Client: Which surface of the target does this nanobody cover?

Consultant: A patch of strands and neighbouring loops on bifunctional allantoicase/(S)-ureidoglycine aminohydrolase. The strands offer aromatic, aliphatic and charged side chains, while the loops are rich in glycine and proline.

Client: Here are the sequences, numbered sequentially along each chain rather than by an antibody scheme.

Target: MSDATYYAPQGGLPPQTDLLTDRAIVTEAYTVIPRGVMSDIVTSVLPEWTNTRSWIINRPVAGGATTFAQLIVEVGPGGGADRPEPQPEVEGFVFVTQGTLTVTVGGERHVLTEGGFAYAPAGTDWSATNDGDANAVFVWIRKRYEPIAGHTPKPVAGNEKDIEPSAMPGTDGRWRTTRMLDPTDLAYDMHCNVVTFEPGASIPFAETHVMEHGLYMLEGKAVYHLNGDWVEVQAGDYLSLRAFCPQACYAGGPSNFRYLLYKDVNRQIAL

Starting nanobody: EVQLVESGGGVVQPGGSLRLSCVASRITYRLEFMAWYRQTPGNQRDWLATIIADRFKFYADSVKGRFTVSRDNAKNTVYLQMNSLRPEDTALYYCRDNLRGYWGQGTLVTVSS

Here is the predicted structure of the unmutated complex.
């Protein structure tokens, strides 16, 4: 019996030698990276970080496959970075899944526990340290910020567990969204949400839209119908959706199904 | 008008087996997301099993290994095979179209010596 809220493997993310990996699924419409595929003998090198392992699970590539990067980052005791983001035009969002991470954004110190998050506007100094005695694991979303006249984003920090979720319209309250950045504020060039499905809940129709998604599964299991394909997902899996990928979600397991959602913002695009 | 009708309930001794059926009629759609629940007097309906797209199956811990959900798409029927029945399995059993929220009327299962 585990008392962890989110997927948090004992001893940190496992080395490849301890796992039988499932195969990744990569299509033009969507990508599924199973948690077992994230085992890696050689992790990404992050020159600004000490005592840190990372997995880049999504990144922009030549030819424009996605517009954001997403990492899973594991920081050992005393580790971190004083200046983790070297690109001044890149905004950042961090979400802690395991342990405790101290994040300072714009000179304000935040001690983030499980479900804790922080948003760093582009060009804002921030730092992260693990001041504890156990590993800290967080999701890091990086995106090139496109300024919009008259709107300037501010740092945000909090814990998703302290935010009242909104029930999705036309449902019985079993499909809910916790919004960590204000979706009505045009200053933010990303939406970052925790989405919760109670057992037996579903998206009642196939959704499709222009906004790309990054979904990191935090808890439970579900079945997706993606562009005509049936895909089972579980906590620790990553799912990336391209524009107009039809999607439906069925939460068929015995416990809540929850995931961290990055969603592109449908703002007017600069030409 | 969609109707879900359960059948196959009855009285059985501990350790016995029953197979429940849920037949859907007057439907114009596929049954993508079907589930079984049970209810004892004075309590909420308890989820037991789910079948999605005729192949993804999930079970409550209390019935895992003893109950099996399946379906026959040609007959618009969902089944619950119940083995190694116990007195605490006595309940009114319902099927549900989870996507659309339709319930059947239920079939009674009594497990007693």
């Amino acid at each position: 019996m585990s008392d962890a809220t989110y997927y948090a493997p004992q001893g940190g993310l496992p080395p490849q030698t301890d796992l039988l990996t499932d195969r990744a699924i990569v299509t033009e419409a969507y990508t599924v990276i199973p948690r077992g595929v994230m085992s890696d003998i050689v992790t990404s090198v992050l020159p600004e970080w000490t005592n840190t392992r990372s997995w880049i699970i999504n990144r922009p590539v030549a030819g424009g496959a996605t517009t954001f990067a997403q990492l899973i980052v594991e920081v050992g005791p005393g580790g971190g970075a004083d200046r983790p983001e070297p690109q001044p035009e890149v905004e950042g969002f961090v979400f802690v899944t395991q342990g405790t991470l101290t994040v300072t954004v714009g000179g304000e110190r935040h001690v983030l526990t499980e479900g804790g998050f922080a948003y760093a506007p582009a060009g804002t100094d921030w730092s992260a340290t693990n001041d504890g005695d156990a590993n800290a694991v967080f999701v890091w979303i990086r995106k090139r910020y496109e300024p919009i006249a008259g709107h300037t984003p501010k740092p945000v920090a909090g814990n998703e567990k302290d935010i009242e979720p909104s029930a999705m319209p036309g449902t019985d309250g079993r499909w809910r969204t916790t919004r960590m950045l204000d979706p009505t504020d045009l200053a933010y060039d990303m939406h970052c949400n925790v989405v919760t499905f109670e057992p037996g809940a579903s998206i009642p129709f196939a959704e499709t839209h222009v906004m790309e998604h990054g979904l990191y599964m935090l808890e439970g299991k579900a079945v997706y119908h993606l562009n005509g394909d049936w895909v089972e997902v579980q906590a620790g899996d990553y799912l990336s959706l391209r524009a107009f990928c039809p999607q439906a979600c069925y939460a068929g397991g015995p416990s809540n199904f929850r995931y961290l959602l990055y969603k592109d913002v449908n703002r007017q695009i600069a030409l | 008008e969609v109707q879900l009708v359960e059948s196959g309930g009855g009285v059985v001794q501990p350790g016995g087996s029953l197979r429940l059926s849920c037949v859907a009629s007057r439907i114009t759609y596929r049954l993508e997301f079907m589930a079984w629940y049970r209810q004892t007097p004075g309590n909420q309906r308890d989820w037991l099993a789910t079948i999605i797209a005729d192949r993804f199956k999930f079970y409550a811990d209390s019935v895992k290994g003893r109950f099996t959900v399946s379906r026959d798409n040609a007959k618009n029927t969902v089944y619950l095979q119940m083995n190694s029945l116990r007195p605490e399995d006595t309940a009114l059993y319902y099927c549900r179209d989870n996507l659309r929220g339709y319930w059947g009327q239920g079939t009674l299962v009594t497990v007693s010596s």

Consultant: Every structure and binding outcome here is computed, not measured.

Client: The first candidate is A53H/F56K/R96K. Binder A53 and F56 lie against target W230, F56 also meets V223 and E232, and R96 sits near the target's like-charged R174. Is this likely to make the binder stickier?

Consultant: No, likely far less sticky, with no reliable bound arrangement. Lysine may be a poor substitute for a ring covering valine and tryptophan, though any of the changes could be responsible.

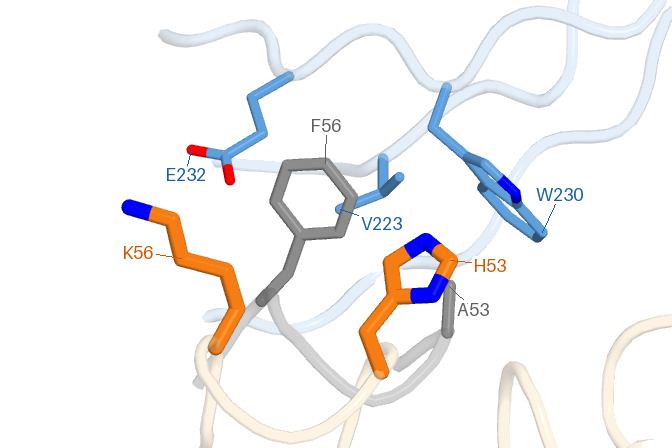
Binder changes F56K and A53H beside target V223, W230 and E232, with old side chains gray, new ones orange and target residues blue. Only one of the repeated predictions is pictured each time, with dashes for its possible hydrogen bonds; the text counts only contacts that most of the models share.

Client: Is F33W/F58Y/L99Y predicted to bind more strongly? F33 in CDR1 touches target G200, S202, Y250 and G252; F58 in CDR2 touches K221, V223, G252 and G253; L99 in CDR3 touches P204 and Y250.

Consultant: No, it appears to bind far more weakly and finds no convincing placement. Every side chain grows, so crowding is plausible.

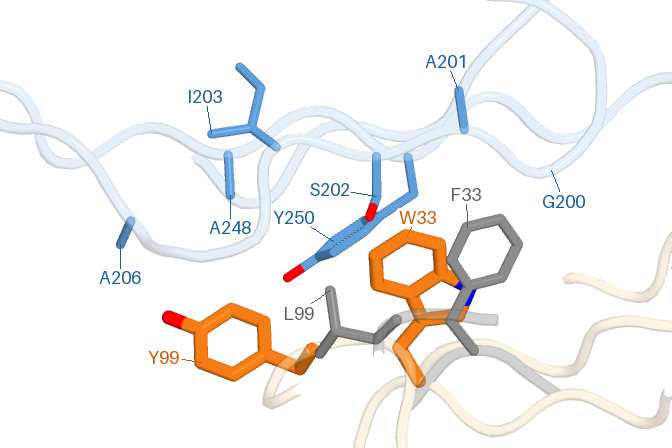
F33W and L99Y near target G200, S202 and Y250.

Client: Would F33R/R55H/F58L hurt sticking? It replaces those same phenylalanines, plus binder R55, which grazes target W230.

Consultant: Yes, it's predicted to hurt badly, leaving no dependable complex. Losing both rings while bringing a charge beside target Y250 may be too costly.

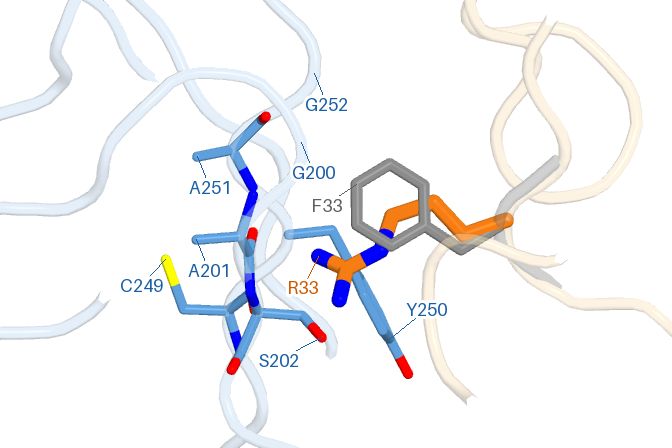
F33R, overlaid on the earlier design's pose, near target S202, Y250 and G252.

Client: Is F58Y alone likely to make it stickier? The old ring spans target K221, V223, G252 and G253.

Consultant: Yes, likely stickier, and it becomes the running best. Tyrosine still covers V223 and both glycines, and gains a hydrogen bond to target E232, presumably through its hydroxyl. The earlier setback that included F58Y therefore probably involves F33W or L99Y.

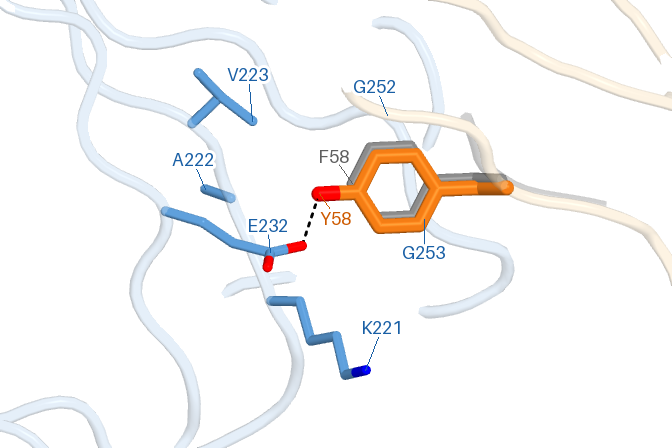
F58Y among target V223, E232, G252 and G253.

Client: Is Y58I, replacing that ring and its bond to E232, predicted to bind more strongly?

Consultant: No, it appears far weaker, with no trustworthy docking. Branched isoleucine can neither hydrogen-bond through its side chain nor lie flat over glycines, so greasiness alone seems insufficient.

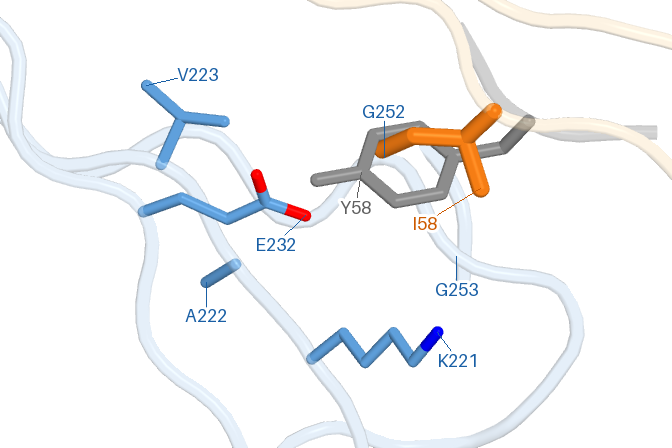
Y58I among target V223, E232, G252 and G253.

Client: Would R30S/Y58F/N98R hurt? Binder R30 has no lasting target contact, Y58 bonds to E232, and N98 brushes G200 and S202.

Consultant: Yes, it's predicted to hurt greatly, and the binder has no clear placement. The hydroxyl goes, but the starting design docks with phenylalanine there, so bulky arginine at 98 may add to the damage.

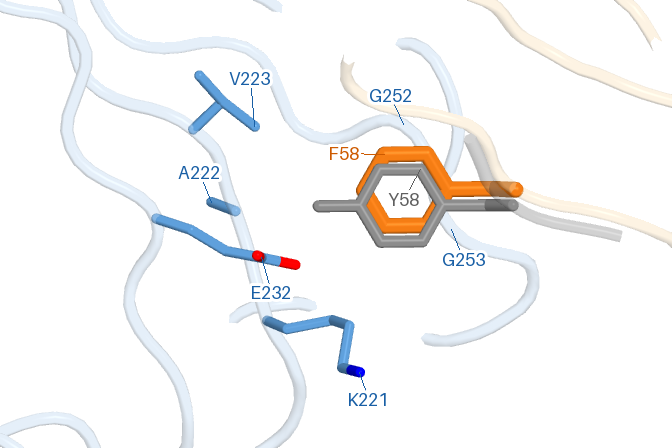
Y58F near target V223, E232 and G253.

Client: Is F33M/T50I/R96H likely to make it stickier? F33 rests on target G200 to S202 and Y250 to G252, T50 in CDR2 hydrogen-bonds to the G252 backbone, and R96 neighbours R174.

Consultant: No, likely much less sticky, without a credible bound structure. Isoleucine lacks threonine's hydroxyl and methionine lacks the ring, which may outweigh any relief of charge repulsion.

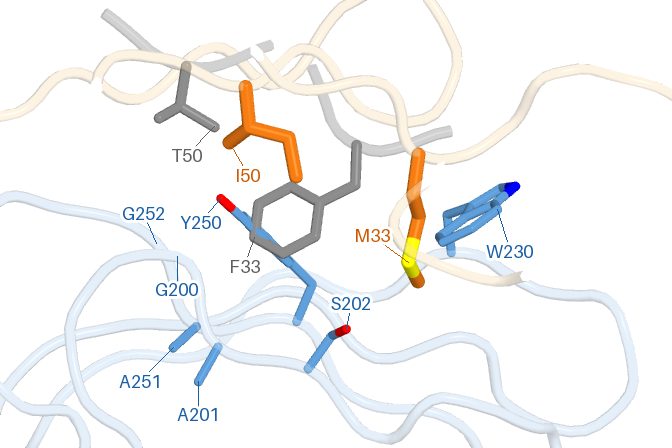
F33M and T50I near target G200, Y250 and G252.

Client: Is A53Y/R55W/N98H predicted to bind more strongly? A53 meets target W230, R55 skims it, and N98 skims G200 and S202.

Consultant: No, it appears much weaker and has no settled fit. Rings at all these positions may need more room than the surface offers. Y58 remains the only change kept.

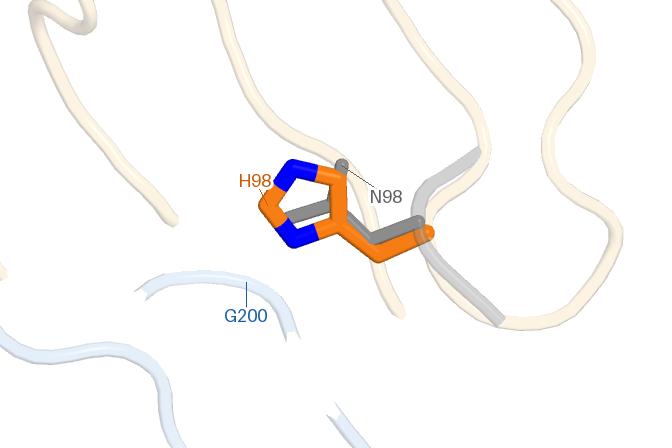
N98H, overlaid on the earlier design's pose, beside target G200.

Client: Would E32P/F33A/N98S hurt? E32 in CDR1 touches target W230, F33 covers the stretches around G200 and Y250, and N98 lightly meets G200 and S202.

Consultant: No, it should help, actually, and all three enter the running best. P32 and A33 both contact target Y250. S98 hydrogen-bonds to the G200 backbone, and its own backbone bonds to S202. Binder T50 loses G252, but framework W47 gains target P199 and G253, and D61 gains P254. Smaller side chains may let the binder settle differently, although no single change can take the credit.

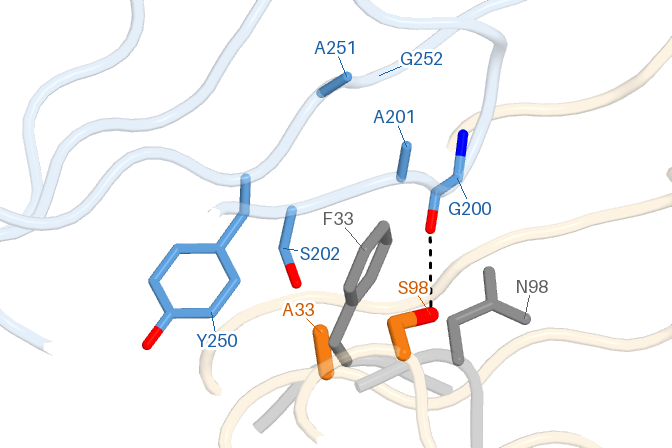
F33A and N98S near target G200, S202 and Y250.

Client: Is R55F/Y58W/S98F likely to make it stickier? R55 grazes target W230, Y58 bonds to E232 while covering K221, V223 and the glycines, and S98 bonds to G200 and S202.

Consultant: No, likely far less sticky, with no reliable docking. Both hydroxyls give way to larger groups, probably sacrificing hydrogen bonds and fit together.

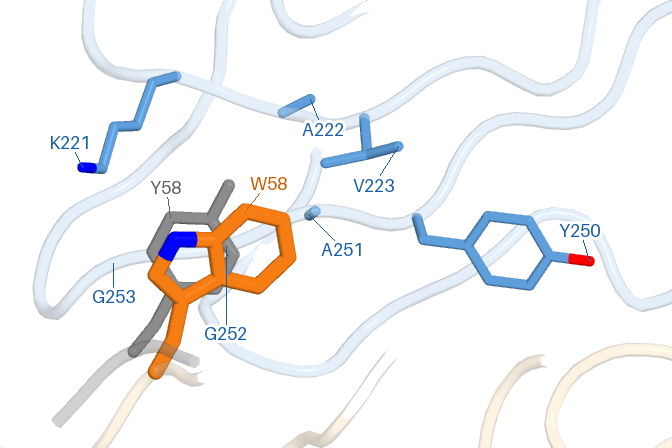
Y58W near target K221, V223, G252 and G253.

Client: Is R30S/Y59M/L99P predicted to bind more strongly? R30 has no steady partner, Y59 in CDR2 brushes target P254, and L99 now only skims S202 to F205 and Y250.

Consultant: Yes, it appears to bind more strongly, becoming the running best. P99 nestles against target S202 and Y250, while S30 and M59 stay as peripheral as their predecessors. Binder I52 loses W230, and S98 loses its bond to S202. Proline may stiffen CDR3 in a useful shape, but its contribution isn't isolated.

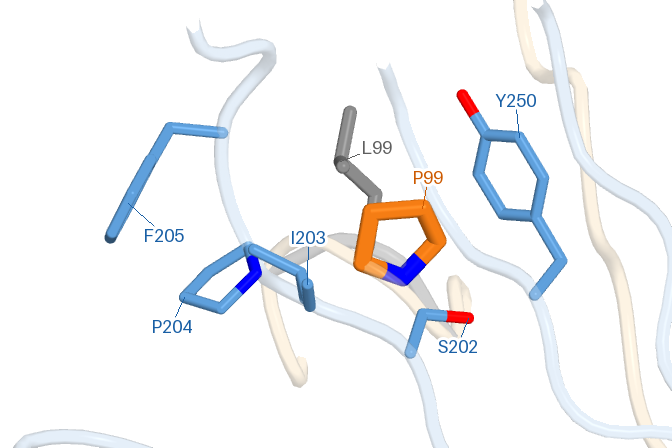
L99P near target S202, P204 and Y250.

Client: Would R55K/R96L/P99I hurt? R55 grazes target W230, R96 faces R174, and P99 rests on S202 and Y250.

Consultant: Yes, it's predicted to hurt. K55 has no lasting contact, L96 just brushes R174, and I99 meets P204 and Y250, losing S202. Removing the charge repulsion evidently isn't enough, perhaps because proline's rigidity and fit are lost.

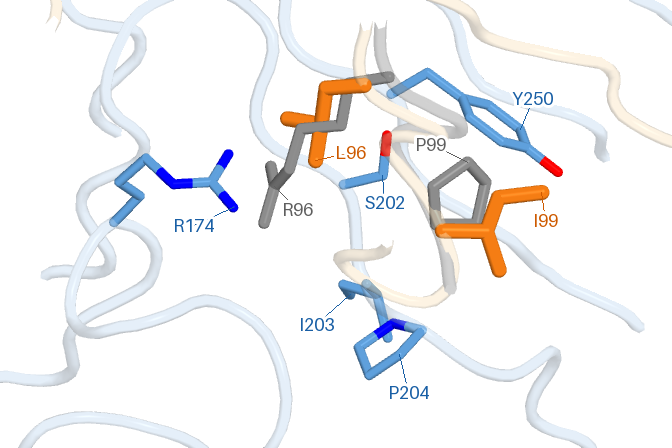
P99I and R96L near target R174, S202, P204 and Y250.

Client: Is T50N/I52K/M59Y likely to make it stickier? T50 now touches target G200, I52 in CDR2 contacts V223 and Y250, and M59 skims P254.

Consultant: No, likely much less sticky, with no convincing complex. Earlier designs dock with Y59, so suspicion falls on the other changes, especially a lysine charge against that hydrophobic pair.

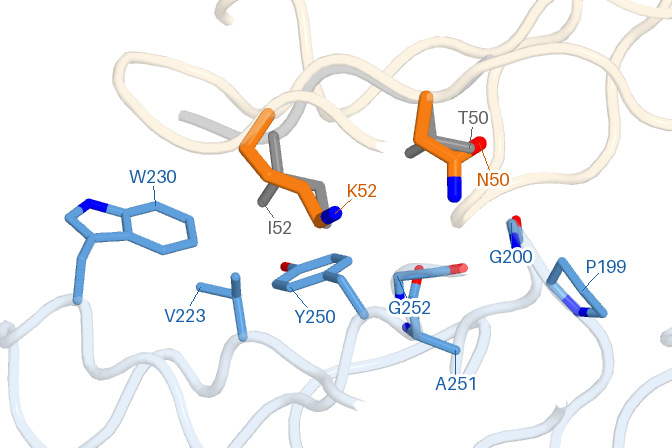
I52K and T50N, overlaid on the earlier design's pose, near target G200, V223 and Y250.

Client: Is I52L alone, at that contact with V223 and Y250, predicted to bind more strongly?

Consultant: No, it appears to bind far more weakly. Leucine touches the same residues, and binder P99 loses target S202. The contacts don't explain so large a drop, though isoleucine's branching may matter.

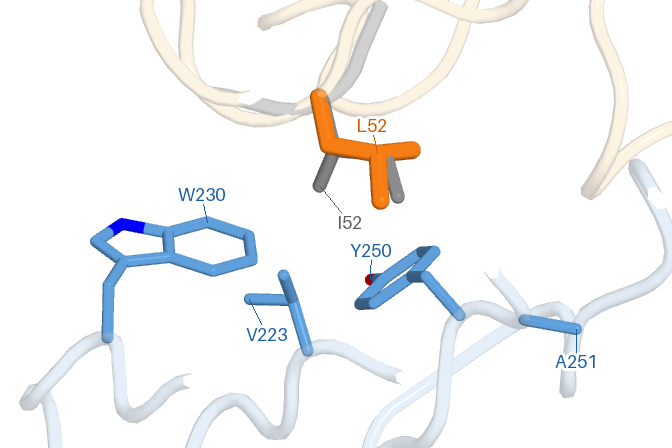
I52L near target V223, W230 and Y250.

Client: Would P32L/A53L/S98R hurt? P32 lies against target Y250, A53 against W230, and S98 bonds to the G200 backbone.

Consultant: Yes, it's predicted to hurt severely, leaving no dependable placement. Each replacement is bulkier, and the proline ring and serine hydroxyl both disappear, so crowding or lost loop shape could be responsible.

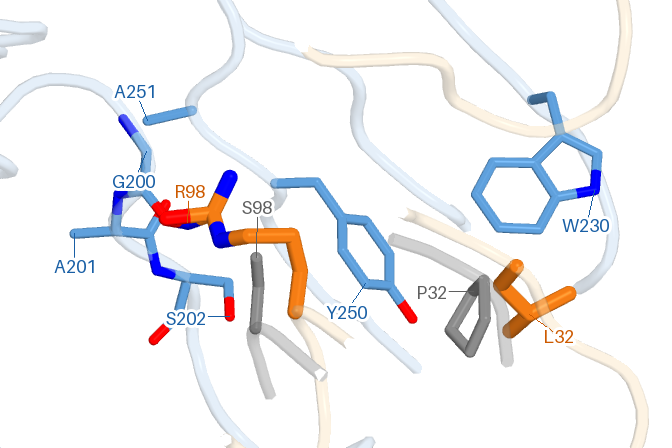
S98R and P32L near target G200, S202 and Y250.

Client: Which design comes out best overall?

Consultant: The one carrying R30S/E32P/F33A/F58Y/Y59M/N98S/L99P, predicted to bind far better than the start, with a confidently modelled interface.

Its sequence: EVQLVESGGGVVQPGGSLRLSCVASRITYSLPAMAWYRQTPGNQRDWLATIIADRFKYMADSVKGRFTVSRDNAKNTVYLQMNSLRPEDTALYYCRDSPRGYWGQGTLVTVSS

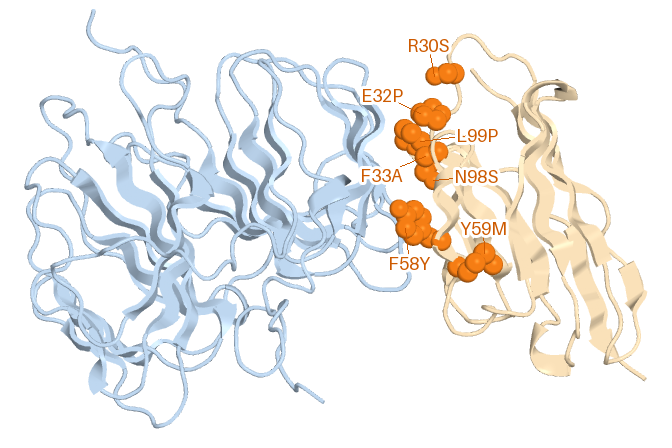
The final complex, with target pale blue, binder pale orange and side chains differing from the start as orange spheres.

Client: So what does this target want from a binder?

Consultant: The predictions favor tyrosine at binder 58, covering target K221, V223, G252 and G253 while hydrogen-bonding to E232, and isoleucine at 52 against V223 and Y250. Single changes support both choices.

The other preferences are less certain, coming from grouped changes or contacts alone. Around target Y250, they favor compact binder residues: P32, A33 and P99. The backbone of target G200 suits a small hydrogen-bond donor such as S98, with T50 alongside. Binder A53 and aromatic F56 cover target W230, while framework W47 and D61 meet the P254 loop.

The predictions argue against leucine at 52 and isoleucine at 58, and more tentatively against bulk at 33, 53 or 98 and lysine at 52 or 56. Binder R96 remains near target R174, but no candidate replacing it is predicted to improve binding. Overall, they favor a close fit with well-placed hydroxyls over added size.